# Fitting a nanobody to an acidic, helical surface

How does a binder cover a surface crowded with charge? This site on an MmcQ/YjbR family DNA-binding protein is mostly helical and rich in carboxylates, with basic and nonpolar side chains among them. Burying charged groups strips away their water, a cost that any interface must repay.

Target sequence: MTVDDFRRIALSLEGAEEGSHMGAVDFRVGGRIFATLASAREGYGNLMLTPEQQRDFVEEAPDLFLAIKGGWGRMGATHIRLAAVQEDVLAGALRAAWKTGLEKSKRSGQAKTKKKKPLHG

Starting nanobody sequence: QLQLVESGGGLVQAGGSMRLSCAASRNIINAIFGWHRQAPGKQRELVAKIRARRTSYADSVKGRFTISRDNTKNTVYLQMNSLKVEDTAVYYCAAEPYEEDGVYWGQGTQVTVSS

Computed backbone of the complex, before any changes:
């Protein structure tokens, strides 16, 4: 798959919008980033997965998925190898990230009026 | 859409072994798989589940049944050993893709264990 394929599939998801952050393309749903092309020069798309989803994808297909190094990776941010991945797998992974982002945006919307401290323990 | 086709069922003597297969119509990386069974007059019950490399089993089949997957063949298996008459049921493959809400079901395969 290519960078253009990643972009096309990300934008096919309901309510998905393209943005940018620090010079890199990102994809948002309900104001939350669910995917980026910040690592495209290294051959990766980036997915904002949960730590549990990341563990499952990396464990099942380590030739396709790896955790982003550092704190982002510990929070579930995951590289996908664009050159190795097939369209059905990429589309499924992007939709999983999008669904997680959509669900988080709904919870944040309910809590937006009190943003100074996290309400979740 | 994801389609699931079970095979490998049939008649077997008690104490025997049988392997069921569930062929998926697309890549199985992004899904949780389970085997369920339904005996006549009973509700469908979960028998085995596989999530990535992690497996779980109903107490009635622990130590006798093994769920496994082969991603290169898009296939999930249920190895059934030390079969009992009470294992007689229609066995269904189920898939829960991460990208979708809901469950995909196969049409089932009959397993009959004779004494």
């Amino acid at each position: 798959m290519t960078v253009d394929d990643f972009r096309r599939i990300a934008l096919s998801l309901e309510g998905a919008e393209e943005g940018s952050h620090m010079g890199a393309v990102d994809f948002r749903v309900g104001g939350r980033i669910f995917a980026t092309l910040a690592s495209a020069r290294e051959g990766y798309g980036n997915l904002m997965l949960t730590p549990e989803q990341q563990r499952d994808f990396v464990e099942e297909a380590p030739d396709l998925f790896l955790a982003i190094k550092g704190g982002w990776g510990r929070m579930g941010a995951t590289h996908i190898r664009l050159a190795a991945v097939q369209e059905d797998v990429l589309a499924g992974a992007l939709r999983a990230a999008w669904k997680t982002g959509l669900e988080k945006s709904k919870r944040s919307g309910q809590a937006k009026t009190k943003k100074k401290k996290p309400l979740h323990g | 859409q994801l389609q699931l086709v079970e095979s490998g069922g049939g008649l077997v003597q008690a104490g025997g072994s049988m392997r069921l297969s569930c062929a998926a119509s697309r890549n199985i990386i992004n899904a949780i798989f389970g085997w369920h069974r339904q005996a006549p007059g009973k509700q469908r019950e979960l028998v085995a589940k596989i999530r990535a490399r992690r497996t779980s089993y109903a107490d009635s089949v622990k130590g006798r049944f093994t769920i496994s997957r082969d991603n290169t063949k898009n296939t999930v298996y249920l190895q059934m050993n030390s079969l009992k008459v009470e294992d007689t049921a229609v066995y269904y493959c189920a898939a829960e893709p991460y990208e979708e809400d809901g469950v995909y079901w196969g049409q089932g395969t009959q397993v009959t264990v004779s004494s």

All structures and changes in binding here are computed, not measured. Numbering is sequential along each chain and follows no antibody scheme. Each mutation is made in, and compared with, the best design so far, initially the starting nanobody.

## CDR1 and the nonpolar patch

Binder Ile29 rests against target Glu60 and Ala61. In which direction does I29L shift affinity?

Result: Downward; predicted affinity drops, and Ile29 stays. The mutant has no reliable modelled pose, so its contacts are unknown. Leucine is the same size as isoleucine, which suggests that side-chain branching matters here.

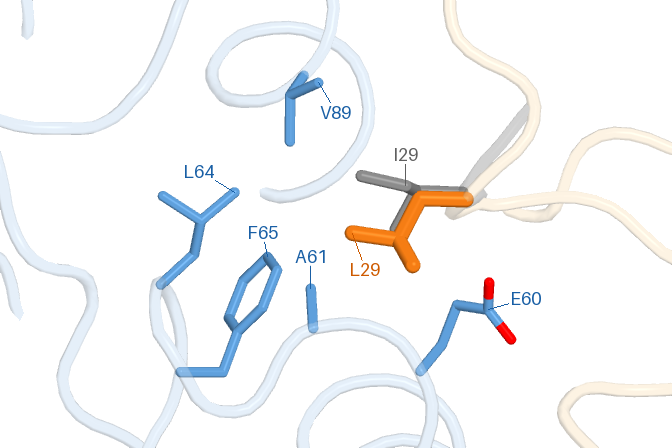
I29L laid onto the earlier pose, with the old side chain gray, the new one orange, and target residues including Glu60, Ala61 and Val89 blue. Here and below, any dashes link polar atoms that lie close in one sampled model; the discussion ignores those that don't recur across predictions.

Binder Asn30 touches target Phe57 and hydrogen-bonds to the backbone of target Val89. Does N30I favour binding or disfavour it?

Result: Disfavours it, by prediction, so the mutation is dropped. No dependable placement emerges. Although the neighbours are nonpolar, a branched side chain may fit poorly among them.

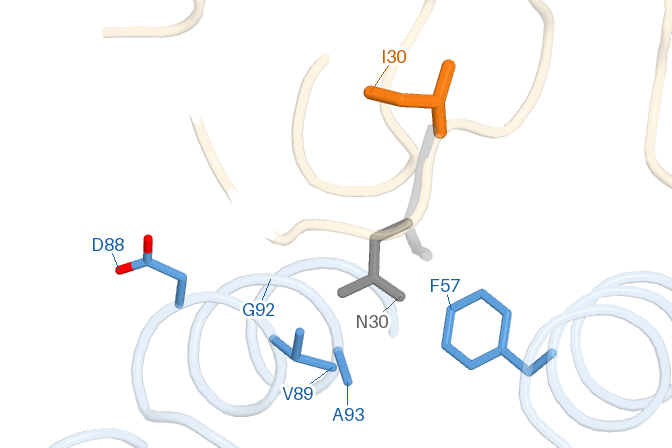
N30I beside target Phe57, Asp88, Val89 and Gly92.

## CDR2 and the acidic helix

Binder Ala52 sits against target Asp56. Is A52D deleterious to binding?

Result: Yes, it is predicted to be deleterious, and alanine is retained. The complex cannot be modelled with confidence, but a carboxylate placed beside target Asp56 would plausibly be repelled.

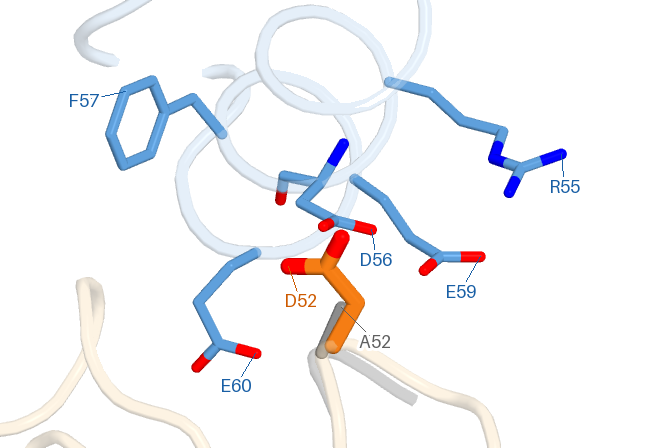
A52D overlaid on the earlier pose, near target Asp56, Glu59 and Glu60.

A basic question, perhaps, but what does A52L do to affinity, by enlarging the binder methyl group that meets target Asp56?

Result: Reduces it, in the calculation, so Ala52 remains. The binding geometry is uncertain. Leucine carries no charge, which points to bulk as a possible problem.

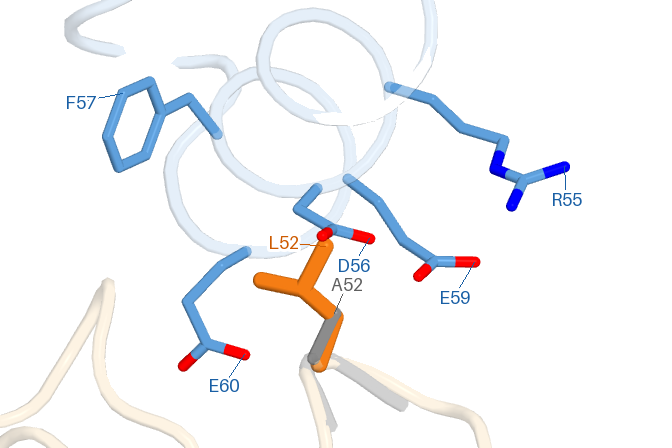
A52L superimposed on the earlier pose, with target Arg55, Asp56 and Phe57.

Binder Arg51 lies against target Glu52 and forms salt bridges with it and with target Asp56. Does R51Y weaken or strengthen binding?

Result: Weakens it, as modelled, and arginine is kept. The design finds no convincing pose. Tyrosine can donate a hydrogen bond, but probably cannot replace a positive charge between carboxylates.

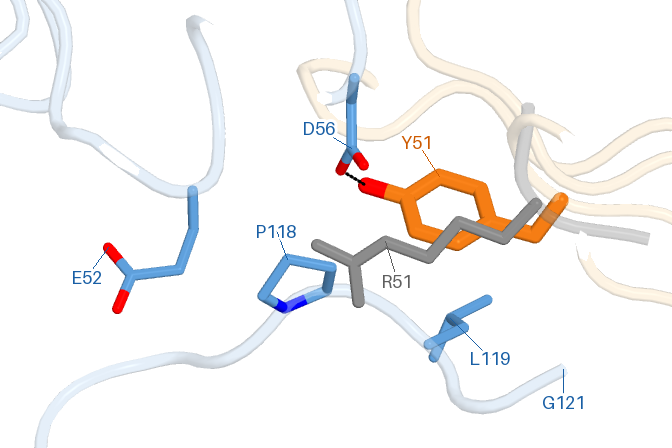
R51Y with target residues including Glu52 and Asp56.

Binder Arg54 forms salt bridges with target Asp56 and Glu59 while touching the like-charged target Arg55. Would R54W make a stronger or weaker binder?

Result: Weaker, by prediction, so it is set aside. Its contacts cannot be assigned reliably. Losing the salt bridges may cost more than relieving the repulsion saves.

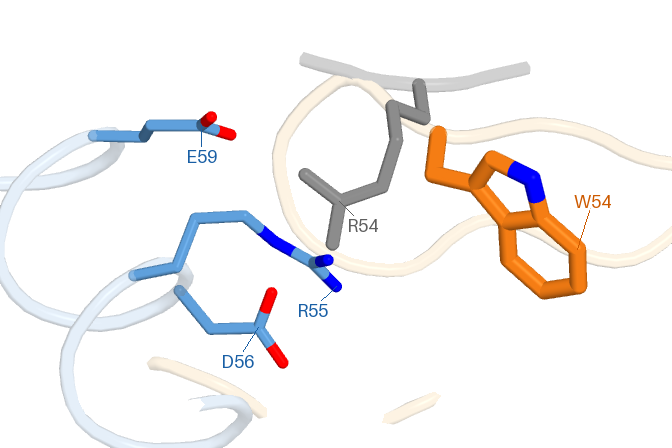
R54W facing target Arg55, Asp56 and Glu59.

A52K puts a positive charge where the binder's alanine touches target Asp56. Which way does affinity move?

Result: Downward; computed affinity falls, and alanine stays. No trustworthy pose shows a new salt bridge. Even a complementary charge does not help, strengthening the inference that space is tight.

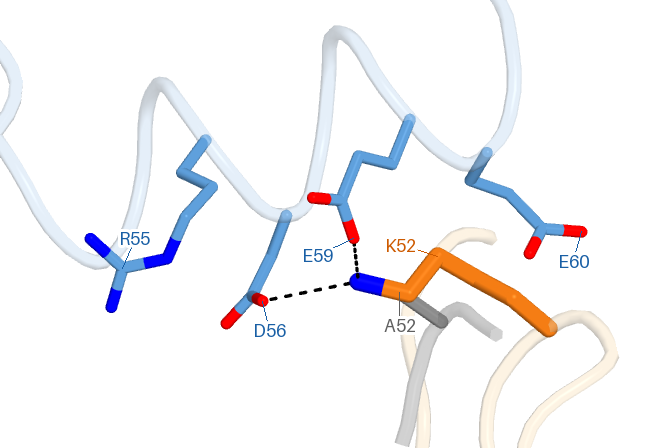
A52K near target Arg55, Asp56, Glu59 and Glu60.

Does A52E, which brings a longer acidic side chain to the same contact with target Asp56, favour binding or disfavour it?

Result: It is predicted to disfavour binding and is discarded. The pose is unresolved. Repulsion may contribute, but what every replacement for binder Ala52 shares is greater size.

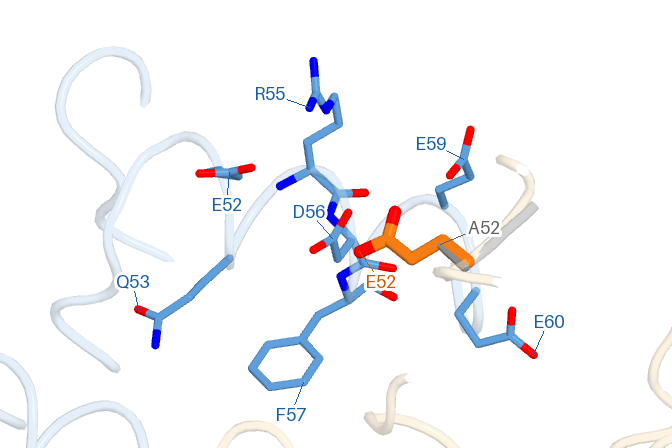
A52E laid onto the earlier pose, among target Glu52, Asp56, Glu59 and Glu60.

## The loops around target Asp56, Phe57 and Glu59

Binder Asn30 meets target Phe57 and the backbone of target Val89. Is N30D, which turns its amide into a carboxylate, deleterious?

Result: Yes, deleterious in the prediction, and it is not carried forward. The model offers no secure placement. Aspartate preserves the shape, so the likely penalty is burying a charge in a partly nonpolar spot flanked by acids.

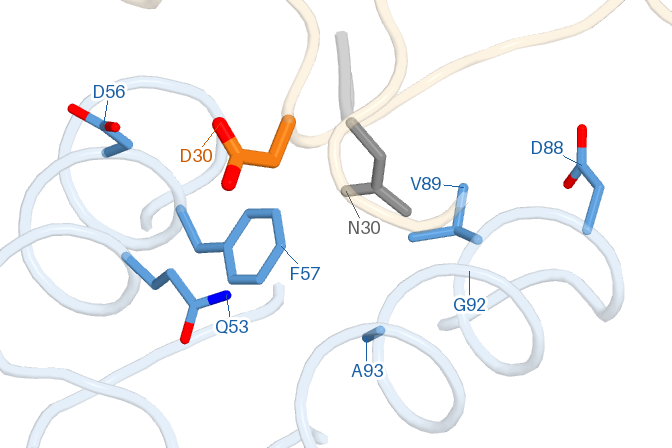
N30D overlaid on the earlier pose, with target Asp56, Phe57, Asp88 and Val89.

Binder Arg51 reaches target Glu52 and Asp56. What does shortening it with R51S do to affinity?

Result: Reduces the expected affinity, so Arg51 stays. No clear binding arrangement emerges. Small and large neutral replacements both fare worse, suggesting that the charge is what matters.

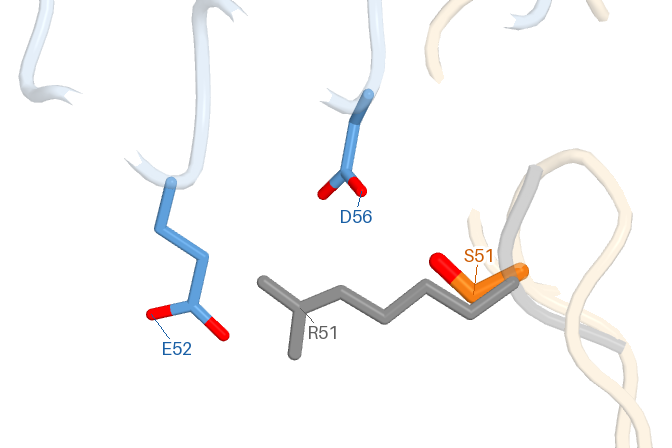
R51S superimposed on the earlier pose, beside target Glu52 and Asp56.

In CDR3, binder Tyr98 leans on target Asp56 and Phe57 and hydrogen-bonds to that aspartate. Does Y98M weaken or strengthen binding?

Result: Weakens predicted binding, and tyrosine is retained. Methionine's contacts are uncertain. Its flexible chain lacks both the ring and the hydroxyl, and either loss could be responsible.

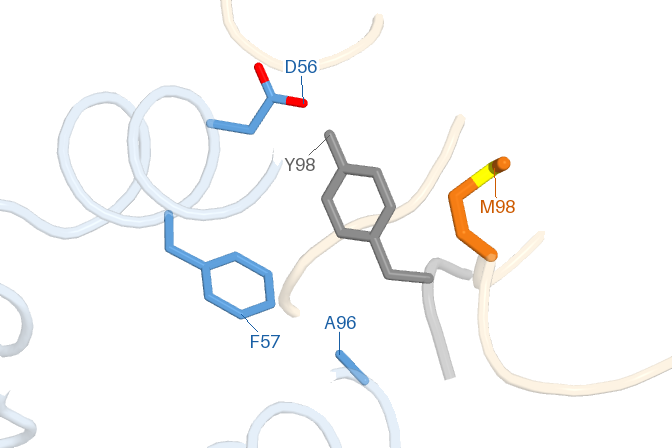
Y98M with target Asp56, Phe57 and Ala96.

Binder Arg53 touches target Glu59 and hydrogen-bonds to its backbone. Would you call the R53Y design a stronger or weaker binder?

Result: Weaker, as computed, leaving the starting nanobody as the best design so far. The mutant cannot be placed confidently. A rigid ring may be unable to reproduce arginine's reach to the backbone, and it gives up a charge suited to this helix.

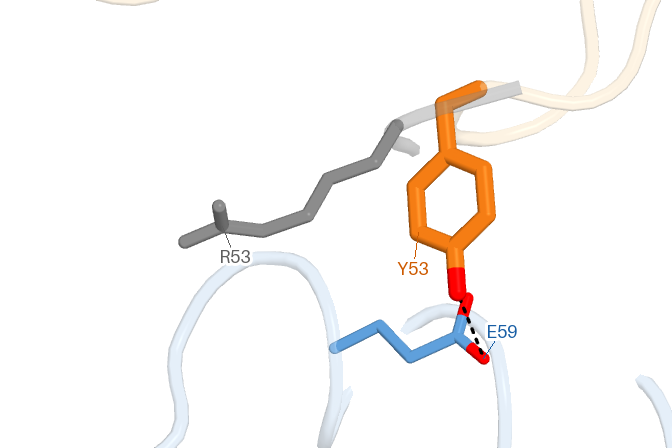
R53Y next to target Glu59.

Binder Arg54 pairs with target Asp56 and Glu59, close to target Arg55. In which direction does R54L shift affinity?

Result: Downward; affinity is expected to drop, so arginine remains. There is no reliable pose to inspect. As with tryptophan, a nonpolar side chain probably leaves the carboxylates short of a partner.

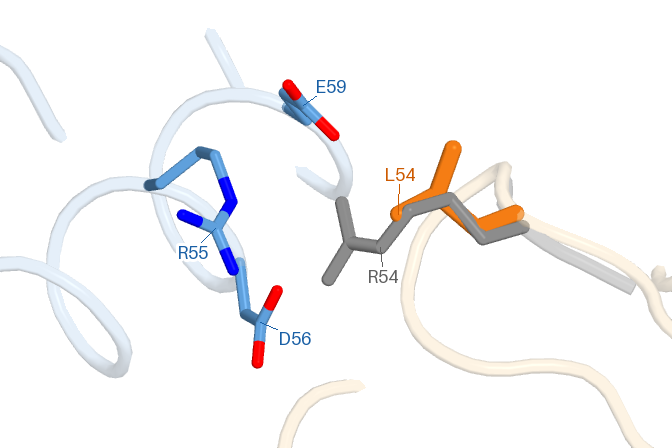
R54L alongside target Arg55, Asp56 and Glu59.

Binder Asn30 contacts target Phe57 and bonds to the backbone of target Val89. Does N30P favour binding or disfavour it?

Result: Favours it, by prediction, and this becomes the best design so far. Binder Pro30 nestles against target Phe57 and Glu60 without the old hydrogen bond. Elsewhere, binder Tyr98 gains contact with target Gln53, and binder Asp101 comes near the like-charged target Glu103. Binder Arg53 and Arg69 lose their packing against target Glu59 and Glu60, respectively.

The hydrogen bond therefore seems dispensable, and its loss alone cannot explain the isoleucine and aspartate results. Proline's compact, uncharged ring may fit better while holding CDR1 in a useful shape.

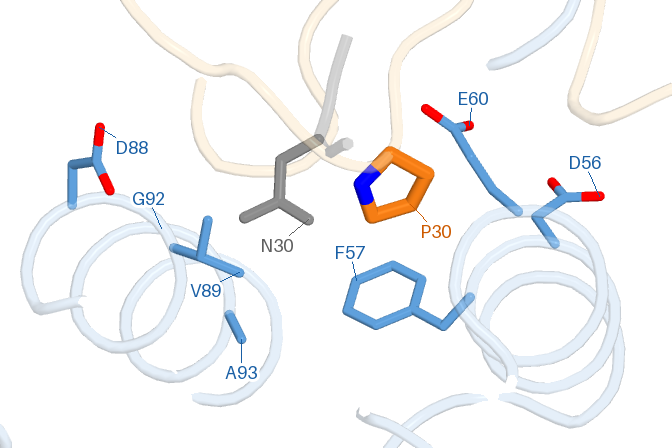
N30P among target Asp56, Phe57, Glu60 and Val89.

## Along CDR3

In the N30P design, binder Glu99 lies against target Gly92 and Arg95, with a backbone hydrogen bond to that arginine. Is adding E99Y deleterious?

Result: Yes, it is computed to be deleterious, and glutamate stays. Tyrosine touches the same target residues, but the backbone hydrogen bond disappears. The ring may displace the loop, and a negative charge may better suit this basic part of the target.

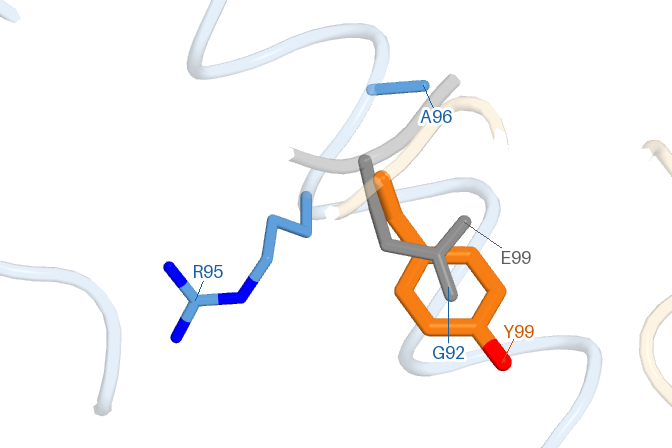
E99Y against target Gly92, Arg95 and Ala96.

Binder Gly102 makes no lasting contact with the target. What does G102A do to affinity?

Result: Leaves predicted affinity about the same, so the mutation is not adopted. Alanine also lacks a steady contact, although binder Arg53 regains its packing against target Glu59. The added methyl group appears to be tolerated without clear benefit.

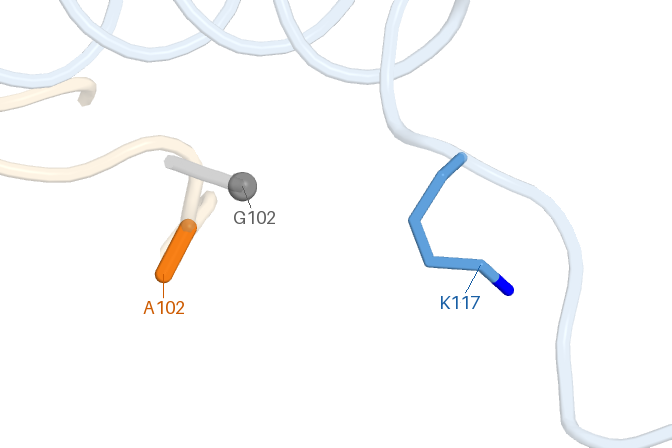
G102A shown with target Lys117.

Binder Pro97 has no persistent contact with the target either. Does P97L weaken or strengthen binding?

Result: Strengthens it, by a large predicted margin, and it is kept alongside N30P. Leucine makes no steady target contact itself, and the gains appear in CDR1. Binder Asn27 acquires a hydrogen bond to target Gln86, binder Ile29 meets target Val89, and binder Pro30 reaches target Phe65. Binder Ile29 and Pro30 both leave target Glu60, and binder Tyr98 leaves target Gln53.

Replacing proline may free the CDR3 backbone or alter packing between the loops, letting CDR1 settle onto the nonpolar patch. The contacts alone do not establish the cause.

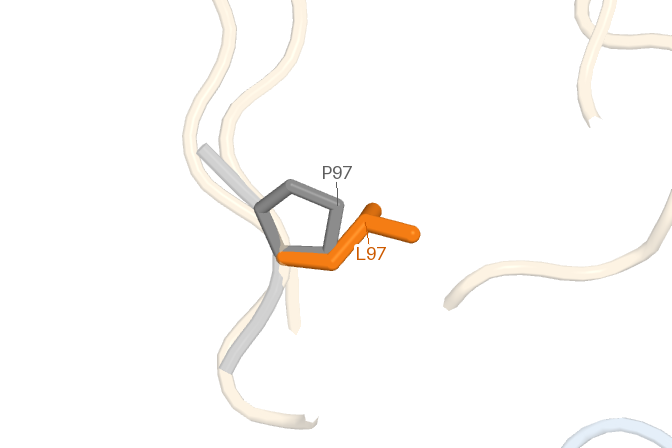
P97L in close-up, with no target residue near enough to be drawn.

## The whole interface

The best design overall is N30P/P97L. It is predicted to bind far better than the starting nanobody, though confidence in its modelled interface is only moderate.

Final sequence: QLQLVESGGGLVQAGGSMRLSCAASRNIIPAIFGWHRQAPGKQRELVAKIRARRTSYADSVKGRFTISRDNTKNTVYLQMNSLKVEDTAVYYCAAELYEEDGVYWGQGTQVTVSS

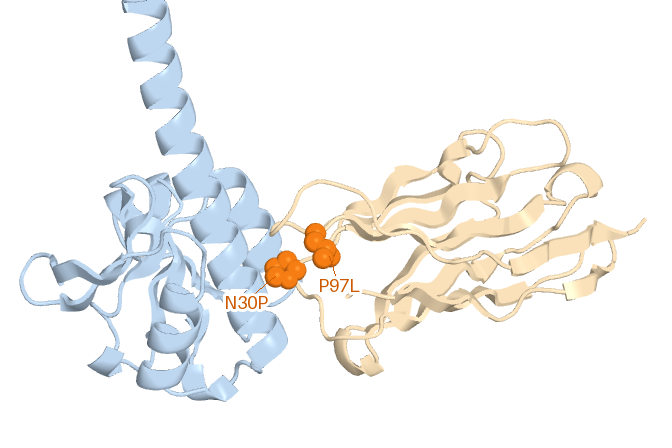
The final complex, with the target pale blue, the binder pale orange and the side chains changed by N30P/P97L as orange spheres.

What does this target want from a binder? Along the acidic helix, the predictions favour arginines. In the final model, binder Arg51 pairs with target Asp56, binder Arg54 with target Asp56 and Glu59, and the untested framework Arg69 with target Glu60. Arginine is also preferred to tyrosine at binder position 53, though the final contacts do not explain why. Binder position 52 is best kept as a small alanine, while binder Tyr98 supplies a ring and a hydrogen bond where target Phe57 and Asp56 meet.

At the nonpolar patch, the predictions favour specific shapes: binder Ile29 against target Val89, and binder Pro30 against target Phe57 and Phe65, with binder Asn27 adding hydrogen bonds at the edge. Toward the basic side, binder Glu99 lies by target Arg95, and the untested binder Asp101 pairs with target Lys99. Leucine is strongly favoured over proline at binder position 97, apparently through an indirect effect.

The predictions argue against neutral replacements for the CDR2 arginines and against enlarging binder Ala52. They also disfavour leucine at binder position 29, isoleucine or aspartate at 30, methionine at 98 and tyrosine at 99.